Interviewer: The target is the DNA-binding protein HU-beta from Paracoccaceae: MKKDELVTALAEASGETKASVTAVLGALGGVSESALKGGKSVTLPGVGKLEAVEKPAREVRNPQTGEKKMAEAHTAPKFKFSTTFKSAIRG

The starting minibinder is: SWRRRAERASERMEREINRVLRSPVFSPEKLAIPLAYPILLLAKVRAGDRRGVRRTIDSFEDFVANQ

Predicted complex (target, then binder):
Amino acid sequence: MKKDELVTALAEASGETKASVTAVLGALGGVSESALKGGKSVTLPGVGKLEAVEKPAREVRNPQTGEKKMAEAHTAPKFKFSTTFKSAIRG
Amino acid sequence: SWRRRAERASERMEREINRVLRSPVFSPEKLAIPLAYPILLLAKVRAGDRRGVRRTIDSFEDFVANQ
Repeated sequence: MKKDELVTALAEASGETKASVTAVLGALGGVSESALKGGKSVTLPGVGKLEAVEKPAREVRNPQTGEKKMAEAHTAPKFKFSTTFKSAIRG
Repeated sequence: SWRRRAERASERMEREINRVLRSPVFSPEKLAIPLAYPILLLAKVRAGDRRGVRRTIDSFEDFVANQ
């Protein structure tokens, strides 16, 4: 589905205008990116959570040579559905 | 059942969202589309709109196939 088709479907489901839905979708990406870059999370009530998960430096091994090296610490983004969402879908 | 189908589709949606999040070429627009699908799916499930659930799942599958 292209963005226009998705916007139309969301407008119909929510009772909002296509213009409002387009504006919300455009803002969602940017807000999420800014929050994750700042090490923060974004909770979508009733749906799920976007969060930055800290991954510490760790020792890894080259499977070809057995040589050990350090994988640098980094932040990895992750998304999980809430239990509310899962319950609503299952019934 | 359509509820089981919706549940399986939501799991695929979660995986697709995480695939986008771990992509080295992240952009706001790439995240918005896959995030919108579970929101729409939930709205259709809550409304009891079985046809809407089916259309949402088919649309998501087409989106993934064309990536």

How does it sit?

Designer: Every structure and outcome here is computed rather than measured, with rankings drawn from predicted interfaces. The binder's first helix lies along target Phe79 and Phe81, hydrogen-bonding to their strand's backbone. Its second covers a hydrophobic surface including target Leu6, Leu28, Val47 and Phe85, and its third reaches the target's N-terminus.

Interviewer: What does A36W+L42P do to the binder?

Designer: It ranks far lower. In the second helix, Ala36 originally meets target Leu6 and Leu42 meets target Phe85, but the mutant cannot be placed reliably. Proline may break the helix, and tryptophan may be too large.

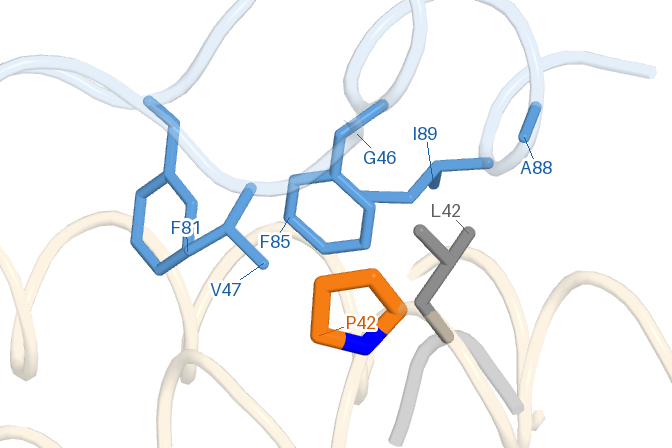
L42P is shown near target Phe85 and Ile89, with the old side chain gray, the new one orange and target residues blue. In every panel, a dashed line is a polar contact in that particular model; the description keeps to bonds found in a majority of the models.

Interviewer: And S59L+F63Y, in the third helix?

Designer: This mutant ranks higher and becomes the working design. Ser59 touches target Met1, whereas Leu59 rests against target Glu5. Phe63 grazes that methionine, and Tyr63 has no lasting contact. Leucine may offer more nonpolar surface and a steadier helix, but neither substitution is isolated.

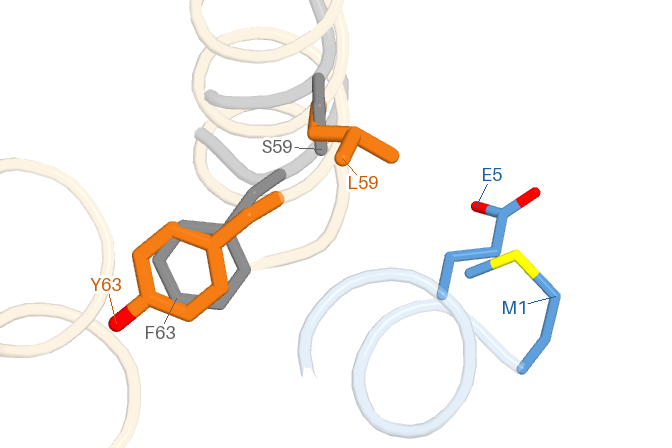
S59L+F63Y is shown with target Met1 and Glu5.

Interviewer: What about E29D+A43R?

Designer: It ranks lower. Arg43 hydrogen-bonds to the backbone of target Ala13, which Ala43 only brushes, while neither acid at position 29 holds a contact. The contacts don't explain the drop.

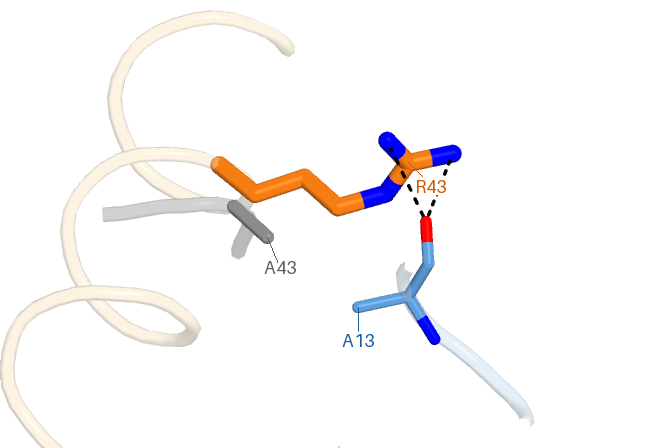
A43R is shown beside target Ala13.

Interviewer: And the pairing A43R+K44L?

Designer: The ranking hardly moves. Arg43 makes the same hydrogen bond and also reaches target Ser14, while Leu44, like the lysine, just skims target Ala13. Extra contact need not help, and neither substitution is kept.

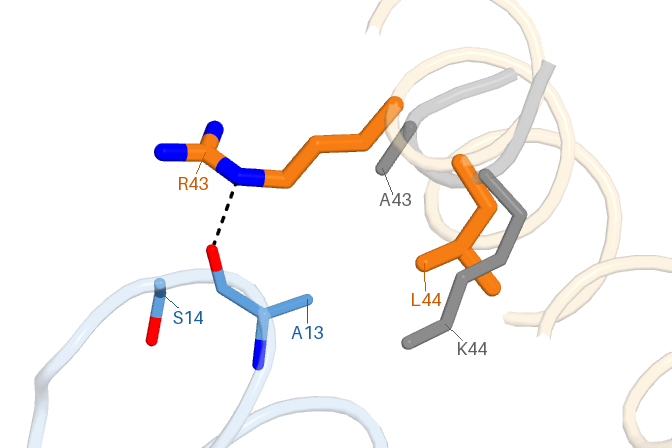
A43R+K44L is shown with target Ala13 and Ser14.

Interviewer: How does R3I+N18K fare?

Designer: It is expected to be a much weaker binder. Ile3 settles against target Arg90, where Arg3 is loosely engaged, but Lys18 loses Asn18's packing and backbone hydrogen bond with target Phe79. That loss may outweigh the gains, which include a salt bridge from binder Arg55 to target Glu12.

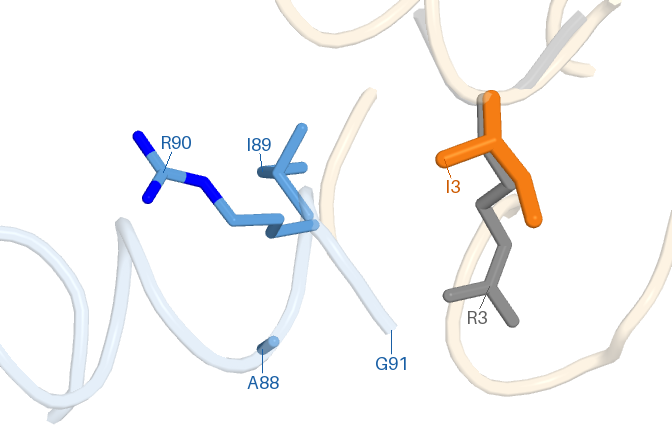
R3I is shown near target Ile89 and Arg90.

Interviewer: What happens with M13L+I39A?

Designer: The mutant ranks lower. Position 13 stays marginal against target Phe81, while Ala39 hardly reaches target Val47, which Ile39 covers. Shortening the side chain probably leaves a hydrophobic gap, though contacts also shift elsewhere.

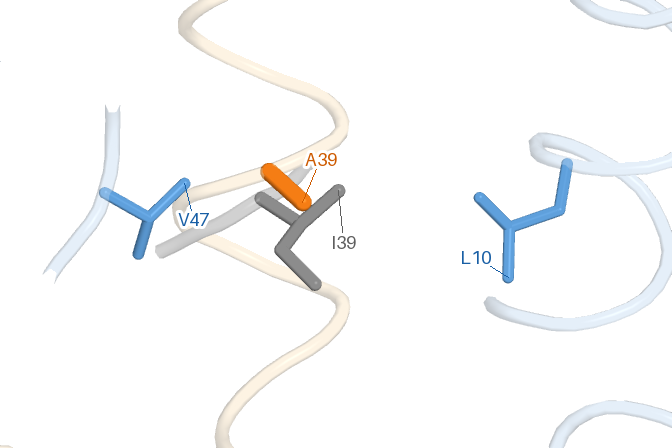
I39A is shown with target Leu10 and Val47.

Interviewer: And E7G+L40I?

Designer: Weaker binding is predicted. Gly7 gives up Glu7's close contact with target Arg90, while Ile40 retains leucine's partners, target Ala9 and Leu10. Glycine may also loosen the first helix, since its flexibility favors the unfolded chain.

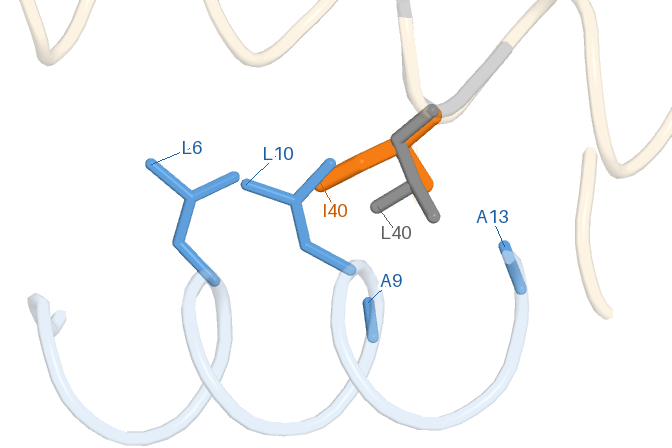
L40I is shown against target Ala9 and Leu10.

Interviewer: Where does E14D+A32I land?

Designer: Far lower in the ranking. Asp14 still touches target Phe81 but lacks Glu14's hydrogen bond to its backbone, plausibly because it is one carbon shorter. Ile32 keeps alanine's contact with target Leu25 and adds target Gly29. Its bulk may displace the second helix, where Leu35, Tyr37 and Leu40 lose contacts.

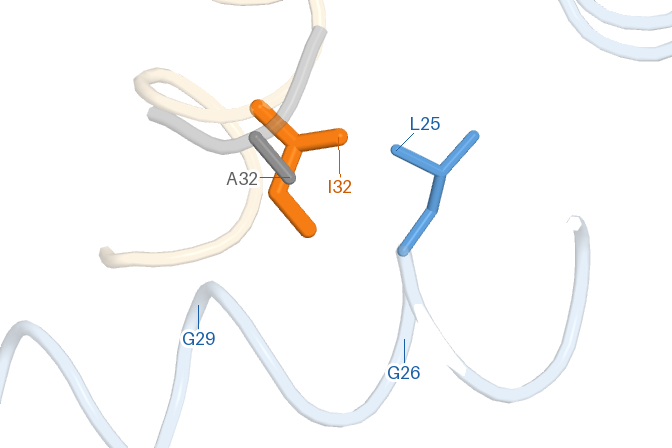
A32I is shown with target Leu25 and Gly29.

Interviewer: What about L31E+L35V?

Designer: It ranks lower. Glu31 loses Leu31's contact with target Leu50, and Val35 meets target Leu44 instead of Leu35's partners, target Leu28 and Phe79. A charge and a shorter side chain both seem poorly suited to this greasy patch.

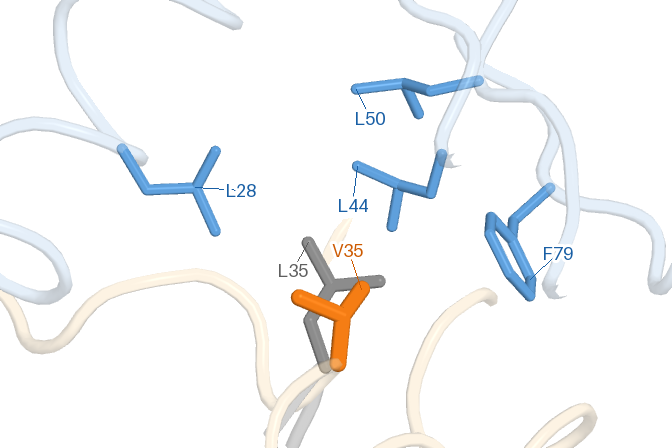
L35V is shown among target Leu28, Leu44, Leu50 and Phe79.

Interviewer: And L35F+A43K?

Designer: This is expected to be a weaker binder. Phe35 keeps leucine's partners and adds target Leu44, and Lys43 trades alanine's faint contact for a salt bridge with target Glu16. However, binder Ala36, Ile39 and Leu40 lose contacts, so the ring may be wedging the helix away.

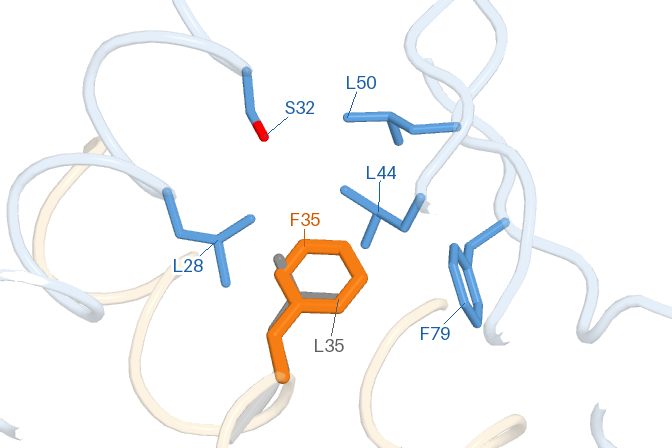
L35F is shown among target Leu28, Leu44 and Phe79.

Interviewer: How does P28K+L40H compare?

Designer: It ranks below the working design. Pro28 lies against target Gly29 and Glu33, whereas Lys28 meets target Gly29 and Gly30. His40 largely surrenders leucine's hold on target Ala9 and Leu10, a surface that probably prefers a nonpolar partner.

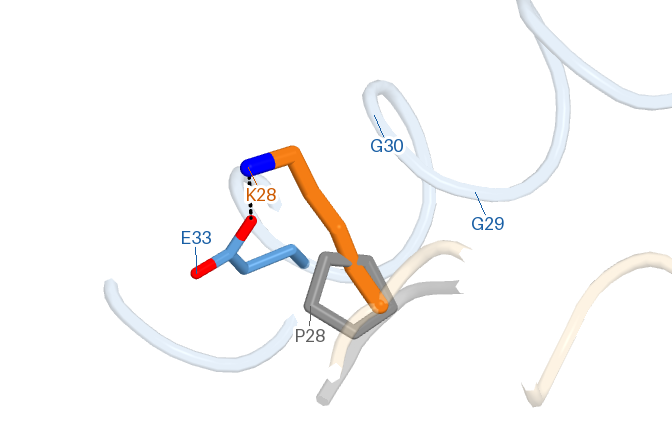
P28K is shown with target Gly29, Gly30 and Glu33.

Interviewer: What does S10D+I17R do?

Designer: It ranks much lower. Ser10 normally sits against target Phe85 and Ile17 against target Phe79, but the mutant has no dependable placement. Burying charges against these aromatic residues is a plausible cost.

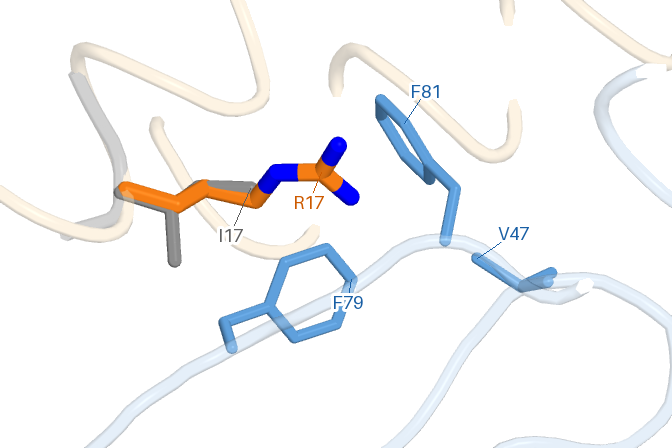
I17R is laid onto the earlier design's pose, near target Val47, Phe79 and Phe81.

Interviewer: And R3Q+L42F?

Designer: The prediction is for a weaker binder. Position 3 remains loosely engaged. Phe42 keeps leucine's contact with target Phe85 and adds target Gly46, Val47 and Ala88. Crowding is possible, but the contacts alone don't account for the result.

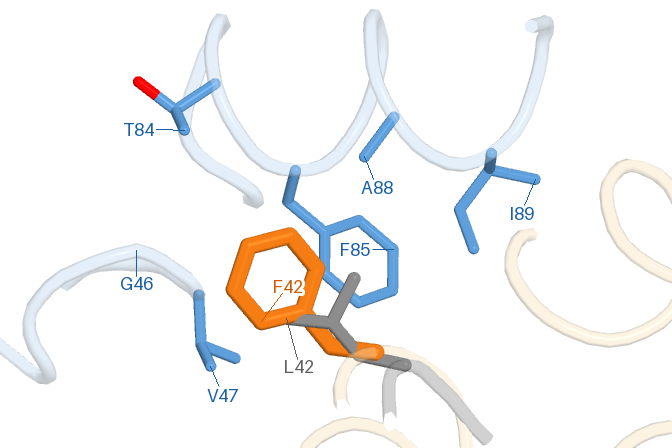
L42F is shown among target Gly46, Val47, Phe85 and Ala88.

Interviewer: What about R3Q+A6V?

Designer: It ranks about level and is not kept. Gln3 only skims target Arg90, while Val6 meets target Ile89 more fully than alanine does. Since R3Q is tolerated here, L42F looks the likelier cause of the previous drop, unless valine is compensating.

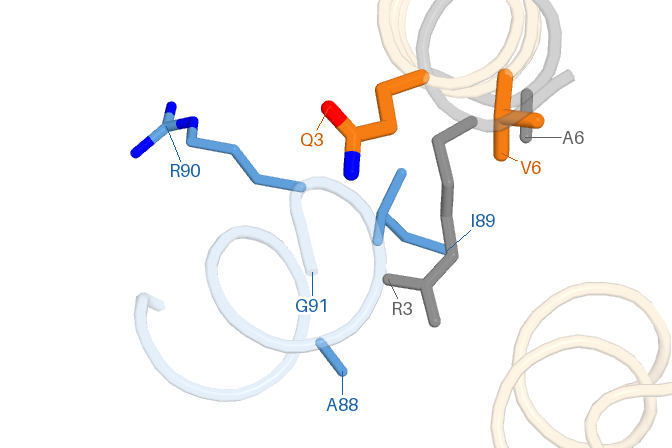
R3Q+A6V is shown near target Ile89 and Arg90.

Interviewer: How does E11D+P34K fare?

Designer: It is expected to be a stronger binder, and both substitutions join the working design. Glu11 has no stable partner, but Asp11 forms a salt bridge with target Lys86, perhaps because the shorter acid positions its charge better. Position 34 makes no lasting contact either way, though replacing proline could help the second helix. Their contributions can't be separated.

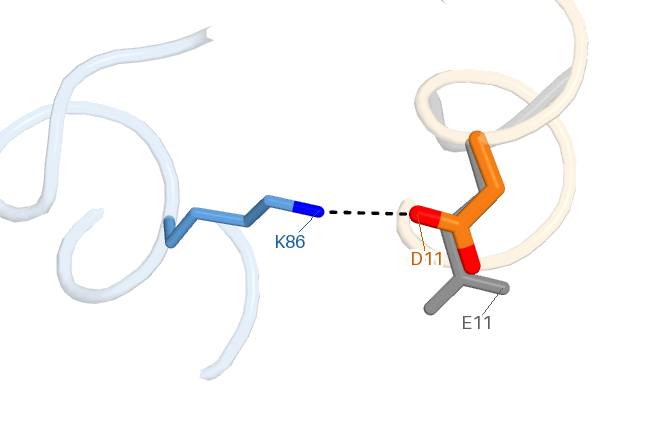
E11D is shown with target Lys86.

Interviewer: And N18Q+F26H?

Designer: Its rank is essentially unchanged, so the working design stays. Gln18 preserves asparagine's backbone hydrogen bond to target Phe79 and adds one to target Pro77, though it packs less. In the binder's loop, His26 loses most of Phe26's contact with target Glu33. Gains and losses may cancel.

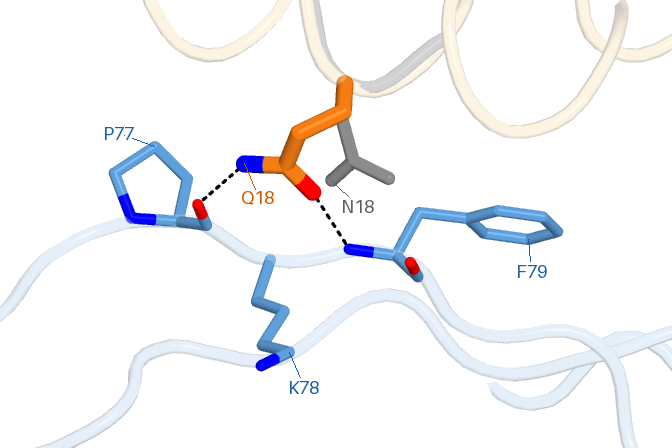
N18Q is shown beside target Pro77, Lys78 and Phe79.

Interviewer: What happens with P28Q+L31N?

Designer: That mutant ranks far lower. Gln28 retains proline's contacts with target Gly29 and Glu33 and hydrogen-bonds to the latter, but Asn31 scarcely reaches Leu31's partner, target Leu50. Both mutants with a polar residue at 31 fall, suggesting this hydrophobic contact matters, although each carries another substitution.

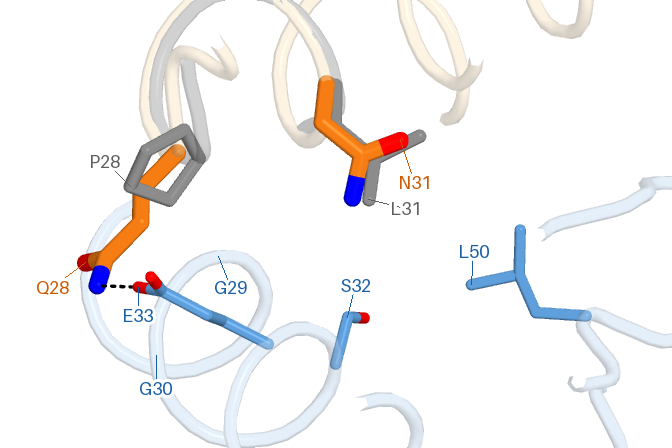
P28Q+L31N is shown with target Gly29, Glu33 and Leu50.

Interviewer: Which design is best overall?

Designer: The one carrying E11D+P34K+S59L+F63Y, which ranks far higher than the start: SWRRRAERASDRMEREINRVLRSPVFSPEKLAIKLAYPILLLAKVRAGDRRGVRRTIDLFEDYVANQ

Its interface is confidently predicted, with binder Asp62 and Asn66 also resting against target Lys2.

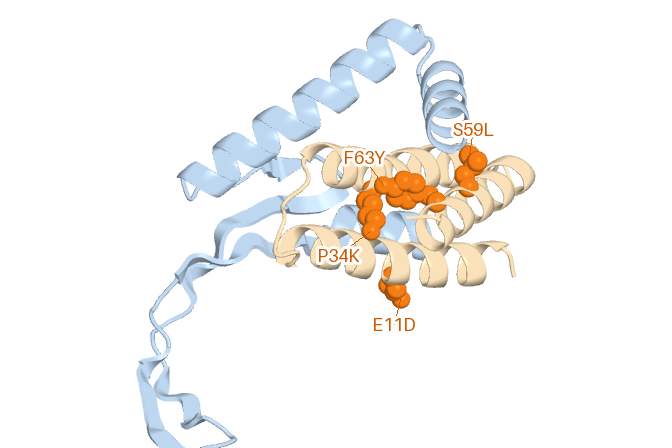
The final complex is shown with the target pale blue, the binder pale orange and side chains that differ from the start as orange spheres.

Interviewer: So what does this target want from a binder?

Designer: The predictions favor a fitted aliphatic core: binder Ile17, Leu31, Leu35, Ile39, Leu40 and Leu42 against the target's leucines, phenylalanines and Val47. Along the target strand, they favor side chains that reach its backbone, with glutamate at binder position 14 and an amide at 18. At the edges, they favor binder Asp11 near target Lys86 and binder Leu59 near target Glu5, accompanied by binder Lys34 and Tyr63.

Because the substitutions come in pairs, these individual preferences are inferences. The predictions argue against charged or polar replacements in the core, shrinking its side chains or enlarging them to aromatics, and introducing proline or glycine into the contacting helices.